Nanobody mutations against a SnoaL-like polyketide cyclase

The target is a SnoaL-like polyketide cyclase from Chitinophaga.

Target sequence: MTTQEKNKIIVRKFNEEFLMNGDLEVFETVVDKDFINYNFPASEDTRTITRDFIYTLHKAITNRKLTIIDMLTEGDKVVTFKTIEGTLSAPFMNATVIGSKITLKIIDIVQLRDEKYIGHWSVREVII

Starting nanobody, numbered sequentially along the chain: EVQLVESGGGLVQAGGSLRLSCVASGIDIGDYPMAWYRQPPGNERDWVATILEDRPDYADSVKGRFTVSRDNAKNTLYLQMNSLEPEDTATYYCWDLATMIWGQGTLVTVSS

Here is the predicted structure of the unmutated complex.
């Protein structure tokens, strides 16, 4: 199995088990201590901010469904095009209408080293 | 509408103290991680502190001098700043992690 094939499996596992279900053991195992999330303001610990952001996503969006539309690799990076659908239960990003259907349309890039996340970039569109 | 409004900034001599407040509306701050950032003149915003429930985290440069806390009944985030130094001069912002909304900022000037 190539490194790129292993990396896709890891990213799929992370999406299904941590992003969707909040499995903290998966987060701690997969996310390197030196991990940087470039979507958040400068911080000494964007790893912790990333964990806490997913906690807020779980509180704000209920009945979540993940659809991975495509997953591409180049070198040490995995690009994922996905949607997360659910019900808005508290304000999240620019969405404030509680009870509405919400869709997050996401393209992200994860950089991996030794089967661990070391970098993350994403763009997101919030659809109500 | 979600809003964050900072207050409590001002001019203070080195060694002094200030307490900043960030009043939130449109969200319940008890449900979300909240943070303080600061922007020194001519520089980018730097992280200062984050609080999730009862667990604070601090930047090394402020650890032991600054305390982040919140009062959920008042929907208000606080930053107690002690032993202020001229290098703490900045505009201080609160930031809501869930909505990624910034407040308008409150200026702190520490004179030597």
């Amino acid at each position: 199995m190539t490194t790129q094939e292993k990396n896709k499996i890891i990213v799929r596992k992370f999406n299904e088990e941590f992003l969707m279900n909040g499995d903290l053991e998966v987060f701690e195992t997969v996310v390197d201590k030196d991990f940087i999330n470039y979507n958040f303001p400068a911080s000494e610990d964007t790893r912790t901010i990333t964990r806490d952001f997913i906690y807020t996503l779980h509180k704000a969006i209920t009945n979540r469904k993940l659809t991975i539309i495509d997953m591409l690799t180049e070198g040490d990076k995995v690009v994922t095009f996905k949607t997360i659908e659910g019900t808005l239960s508290a304000p999240f990003m620019n969405a404030t209408v509680i009870g509405s259907k919400i869709t997050l349309k996401i393209i992200d890039i994860v950089q991996l080293r030794d089967e661990k996340y070391i970098g993350h970039w994403s763009v997101r569109e919030v659809i109500i | 509408e979600v809003q964050l409004v900072e207050s409590g900034g001002g001019l203070v001599q080195a060694g002094g103290s200030l307490r900043l407040s960030c009043v939130a509306s449109g969200i319940d701050i008890g449900d979300y991680p909240m943070a303080w950032y600061r922007q020194p003149p001519g520089n980018e915003r730097d992280w200062v502190a984050t609080i999730l429930e009862d667990r604070p985290d601090y930047a090394d440069s402020v650890k032991g001098r600054f305390t982040v806390s919140r009062d959920n009944a008042k929907n208000t985030l606080y930053l107690q700043m002690n032993s202020l130094e001229p290098e703490d001069t900045a505009t201080y912002y609160c930031w809501d992690l869930a909505t990624m909304i910034w407040g308008q900022g409150t200026l702190v000037t520490v004179s030597s």

Every structure and binding outcome here is a computed prediction, with no affinity measurement behind it.

1. Q: What does R55T, in the binder's CDR2, do to the starting design?

A: Predicted binding is about the same, so the starting design remains the incumbent, the best so far. Binder R55 forms a salt bridge with target D52 but also lies near the positive target R51, whereas threonine makes no lasting contact. Losing an attraction and a repulsion together may roughly cancel out.

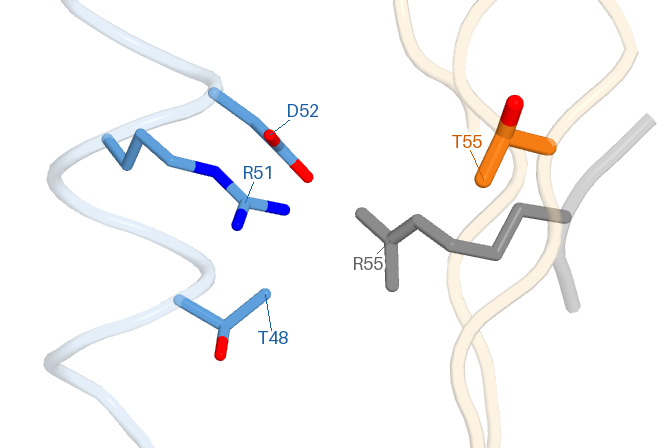
R55T near target T48, R51 and D52, with the old side chain in gray, the new one in orange and target residues in blue. Throughout, dashed lines are the polar contacts of just the one model drawn; the text follows the consensus of the predictions, so the two can differ.

2. Q: How does the CDR2 charge reversal D57R compare with the incumbent?

A: It is a better predicted binder and becomes the incumbent. The aspartate only grazes target T48, while arginine packs against it, although binder R55 loses its salt bridge to target D52. A longer, positive side chain plausibly suits a patch that includes the target's acidic D45 and D52.

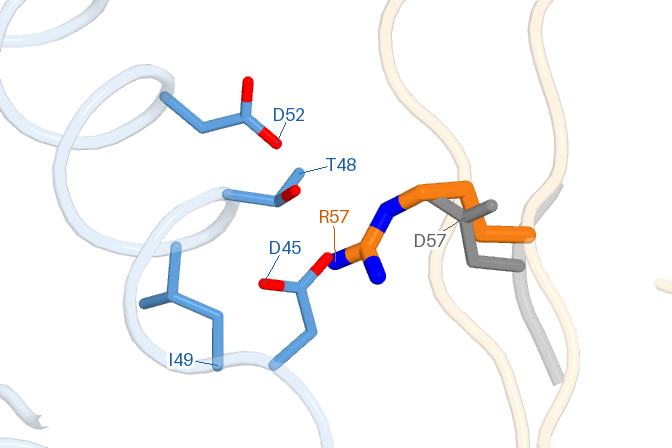
D57R with target D45, T48, I49 and D52.

3. Q: What happens when L97F puts an aromatic ring in CDR3?

A: The mutation is predicted to destabilize the complex and is dropped. Leucine fits against target F40, I49, D52 and F53, but phenylalanine keeps only I49 and D52, and binder T99 loses target P91. The patch is largely hydrophobic, so the difficulty is probably the ring's size or shape.

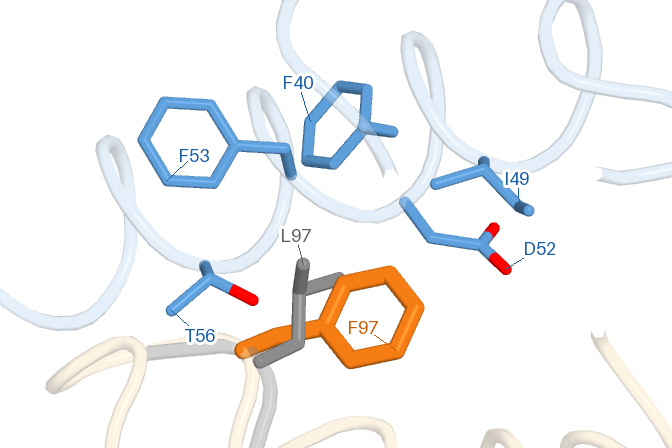
L97F among target F40, I49, D52, F53 and T56.

4. Q: How does L97P fare at the same position?

A: This variant is a poorer predicted binder, and leucine stays. Proline merely brushes target F53, and new packing of binder W47 on target E44 and binder A98 on target T56 does not compensate. Proline likely lacks the reach to fill the site and may also constrain the loop.

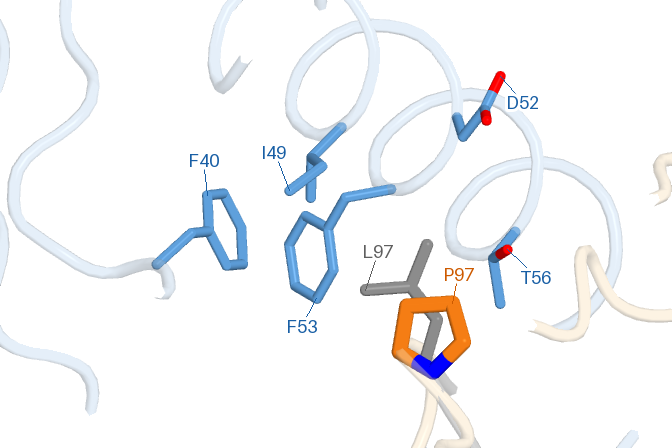
L97P beside target F40, I49, D52, F53 and T56.

5. Q: What follows from Y32H, which exchanges one ring for another in CDR1?

A: Predicted binding is essentially unchanged, and the incumbent stands. Tyrosine rests on target A90 and hydrogen-bonds to the backbone of target P91, which histidine hardly reaches. Binder W47 gains contact with target E44. The tyrosine's interactions appear to be dispensable or readily offset.

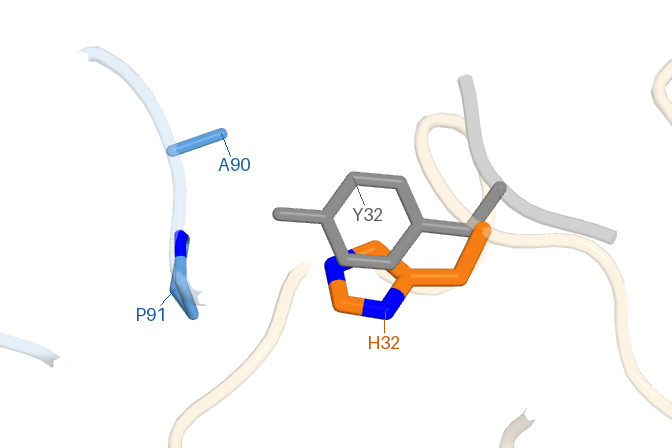
Y32H next to target A90 and P91.

6. Q: What is the effect of P33V in CDR1?

A: It is predicted to stabilize the complex and is carried forward. Proline only skims target D52 and T56, whereas valine packs against D52. The branched side chain may meet this target helix more closely, though removing proline's backbone restriction could also matter.

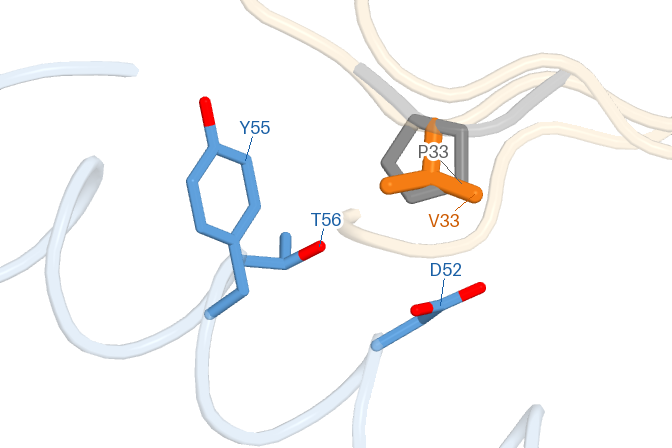
P33V with target D52, Y55 and T56.

7. Q: How does the incumbent respond to R57L in CDR2?

A: The result is a far poorer predicted binder and is set aside. In the current incumbent, binder R57 packs against target T48 and forms salt bridges with target D45 and D52. Leucine cannot supply that charge pairing, a likely reason for the drop. However, the variant cannot be placed reliably on the target, so its contacts are unknown.

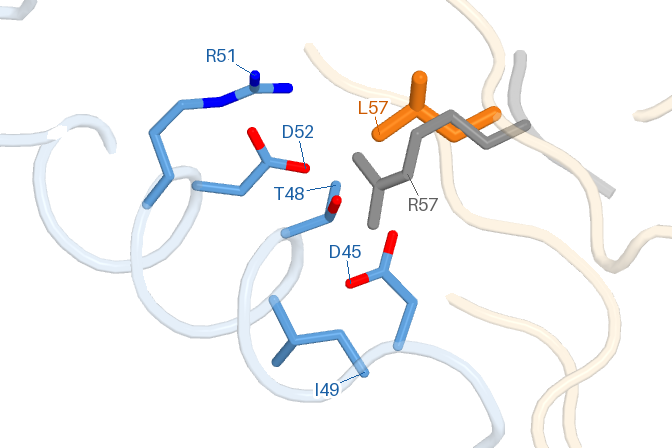
R57L with target D45, T48, I49, R51 and D52.

8. Q: What does L97S, introducing a small polar residue into CDR3, do?

A: Serine is predicted to destabilize the complex, so the incumbent holds. It trades leucine's packing on target F40, D52 and F53 for a hydrogen bond to target T56. Binder D31 and Y32 gain contact with target K59 and T56 respectively, while binder T99 loses target P91. The hydrogen bond seems a poor substitute for burying hydrophobic surface.

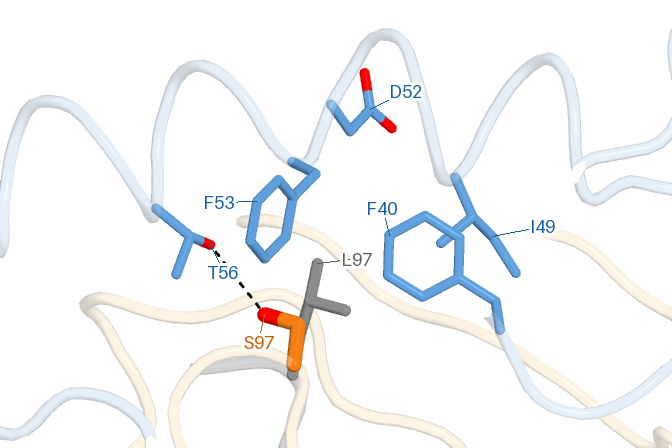
L97S among target F40, I49, D52, F53 and T56.

9. Q: What happens when R57S in CDR2 is combined with T99I in CDR3?

A: The pair gives a much poorer predicted binder, and neither mutation is kept. Serine loses the salt bridges to target D45 and D52 and scarcely meets target T48. Isoleucine extends threonine's contact with target P91 to F92 and M93, while binder M100 loses target F40. Trial 7 makes the missing arginine the likelier cause, but the two effects are not separated here.

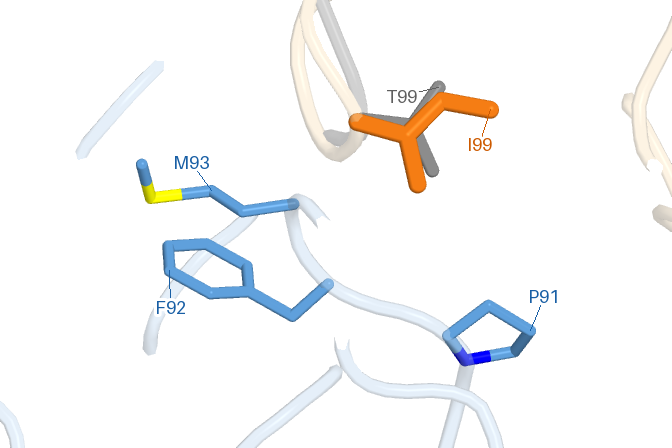
T99I beside target P91, F92 and M93.

10. Q: How does Y32T, which removes a ring from CDR1, turn out?

A: It yields a better predicted binder, the new incumbent. Threonine gives up tyrosine's packing on target A90 and P91 and its hydrogen bond to the P91 backbone, and only lightly meets target Y55 and T56. Binder V2 now contacts target P91, binder D31 contacts target A90, and the backbone of binder G30 hydrogen-bonds to target Y55. Binder V33, E53 and M100 each lose an interaction. Any benefit may come from the neighbours resettling, since threonine's own contacts do not explain it.

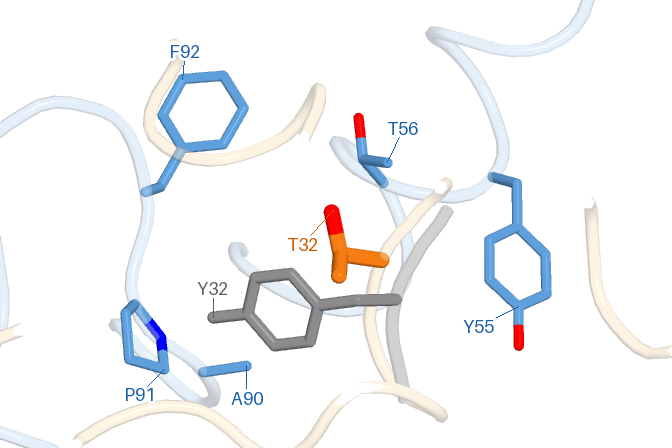
Y32T with target Y55, T56, A90, P91 and F92.

11. Q: What do G30E and M34L, both in CDR1, do together?

A: Together they are predicted to stabilize the complex, and both join the incumbent. Binder position 30 loses its backbone hydrogen bond to target Y55, with glutamate just brushing target Y55 and K59. Position 34 has no persistent target contact before or after. Target Y55 gains packing from binder V33 and a hydrogen bond from binder E53. Among the costs, binder R57 loses its bridge to target D45 and approaches the like-charged target R51. These mixed changes offer no clear explanation, and neither mutation can be credited alone.

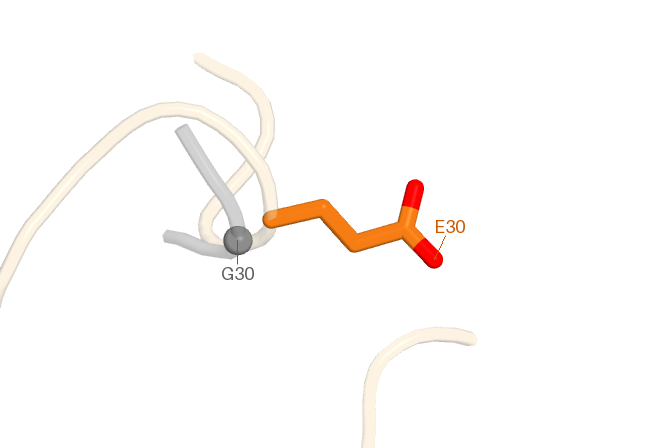
G30E, with no target residue near enough to be drawn.

12. Q: What comes of enlarging a CDR3 side chain with A98W?

A: The mutation is predicted to destabilize the complex greatly and is discarded. Alanine sits against target T56 while its backbone hydrogen-bonds to that of target M93. Tryptophan contacts target F53, T56 and F92, but the backbone bond disappears and binder V2 and I27 leave target P91. Its bulk probably shifts the binder out of position, a cost that new salt bridges elsewhere do not repay.

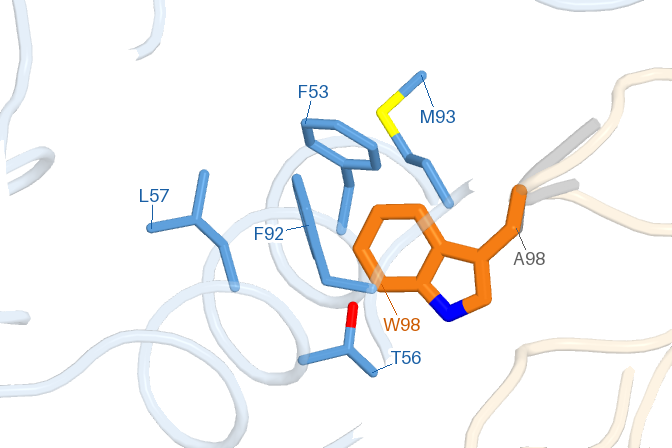
A98W, with the old binder laid onto the new pose, near target F53, T56, L57, F92 and M93.

13. Q: How does E53V in CDR2 perform alongside T99I in CDR3?

A: The double mutant is a poorer predicted binder, leaving the incumbent in place. Valine still lies against target Y55 but cannot make glutamate's hydrogen bond, although the backbone of binder E30 gains one to that tyrosine. Isoleucine adds target M93 to the contacts with P91 and F92, while binder V2, V33 and L52 each lose some packing. Either mutation could be responsible.

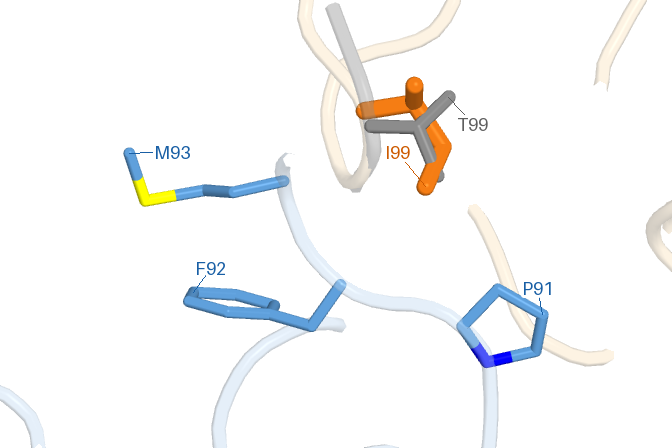
T99I with target P91, F92 and M93.

14. Q: What results from pairing G26Y in CDR1 with R57L in CDR2?

A: The combination is predicted to destabilize the complex and is not adopted. Binder position 26 only grazes target P91 with either residue. Leucine keeps the packing on target T48 and removes the repulsion from target R51, but forfeits the salt bridge to target D52. This fits a need for positive charge at binder position 57, though G26Y's share is unknown.

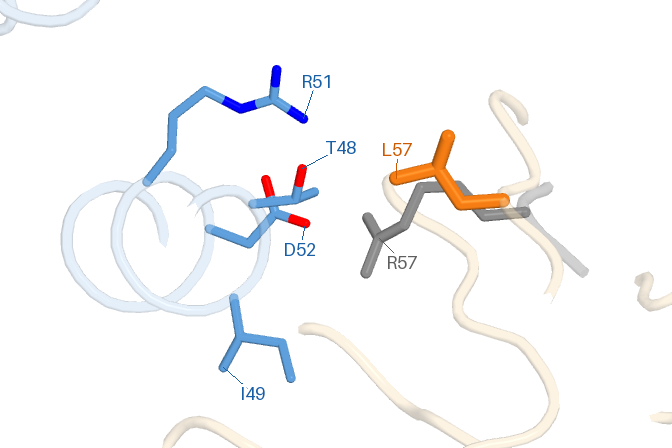
R57L near target T48, I49, R51 and D52.

15. Q: What is the effect of T99Y in CDR3?

A: Tyrosine makes a far poorer predicted binder, so threonine is retained. Threonine lies against target P91 and F92, whereas tyrosine leaves P91 and spreads over target F92, M93, N94 and T96. Binder V2, V33 and L97 lose target P91, Y55 and T56 respectively. As with A98W, a large ring seems to win local contacts at the expense of the wider fit.

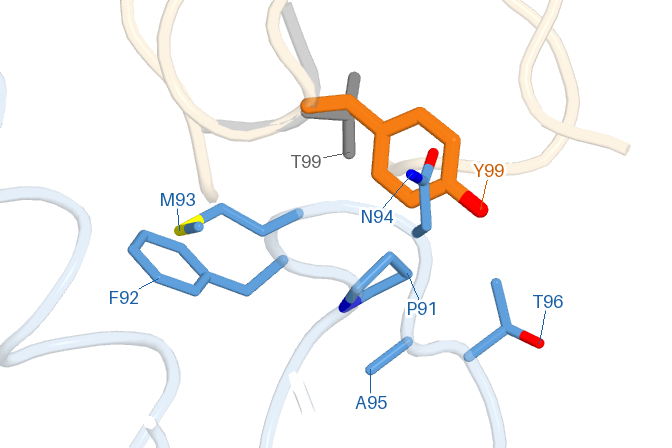
T99Y along target P91, F92, M93, N94, A95 and T96.

16. Q: How does L52W in CDR2 compare with the incumbent?

A: It is predicted to destabilize the complex, and leucine is kept. Binder L52 touches both target D52 and Y55, while tryptophan keeps only Y55. Despite gains at binder E30 and W95, binder V33, L97 and A98 all lose target T56, suggesting that the ring disturbs how the loops sit on the helix.

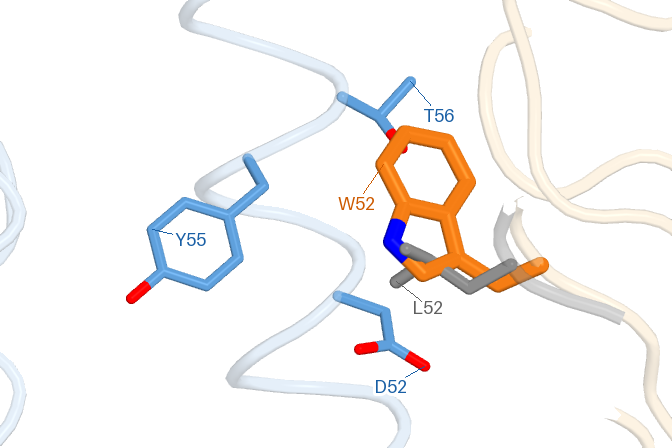
L52W beside target D52, Y55 and T56.

The best design overall is the incumbent from trial 11, carrying G30E, Y32T, P33V, M34L and D57R. It is a far better predicted binder than the starting nanobody, and its interface is modelled with confidence.

Final sequence: EVQLVESGGGLVQAGGSLRLSCVASGIDIEDTVLAWYRQPPGNERDWVATILEDRPRYADSVKGRFTVSRDNAKNTLYLQMNSLEPEDTATYYCWDLATMIWGQGTLVTVSS

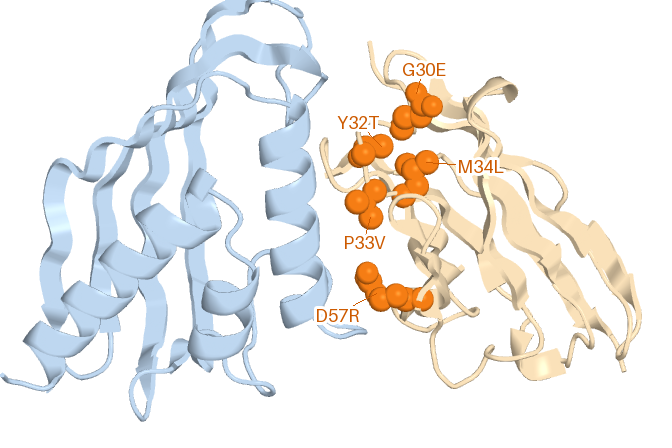
The whole final complex, with the target in pale blue, the binder in pale orange and side chains that differ from the start as orange spheres.

Against this target, the predictions favor a compact, largely hydrophobic CDR3. Binder L97 covers target F40, I49, D52, F53 and T56, supported by binder M100, and leucine there is preferred to phenylalanine, proline or serine. Binder position 98 is favored as a small residue whose backbone can pair with target M93, and position 99 as a modest one, such as threonine, against target P91 and F92.

In CDR2, the predictions favor arginine at position 57, which reaches target T48 and pairs with target D52, and leucine over tryptophan at position 52. Binder E53 hydrogen-bonds to target Y55, though its value is not tested alone. In CDR1, the small branched residues threonine and valine are preferred at positions 32 and 33. Further contacts, never tested by mutation, include binder Y37 and W95 on target P41, binder W47 on target S43 and E44, and binder V2 and I27 on target P91.

The predictions argue against removing the positive charge at binder position 57 or placing large aromatic rings at binder positions 52, 97, 98 and 99, even where the new side chain itself touches more of the target.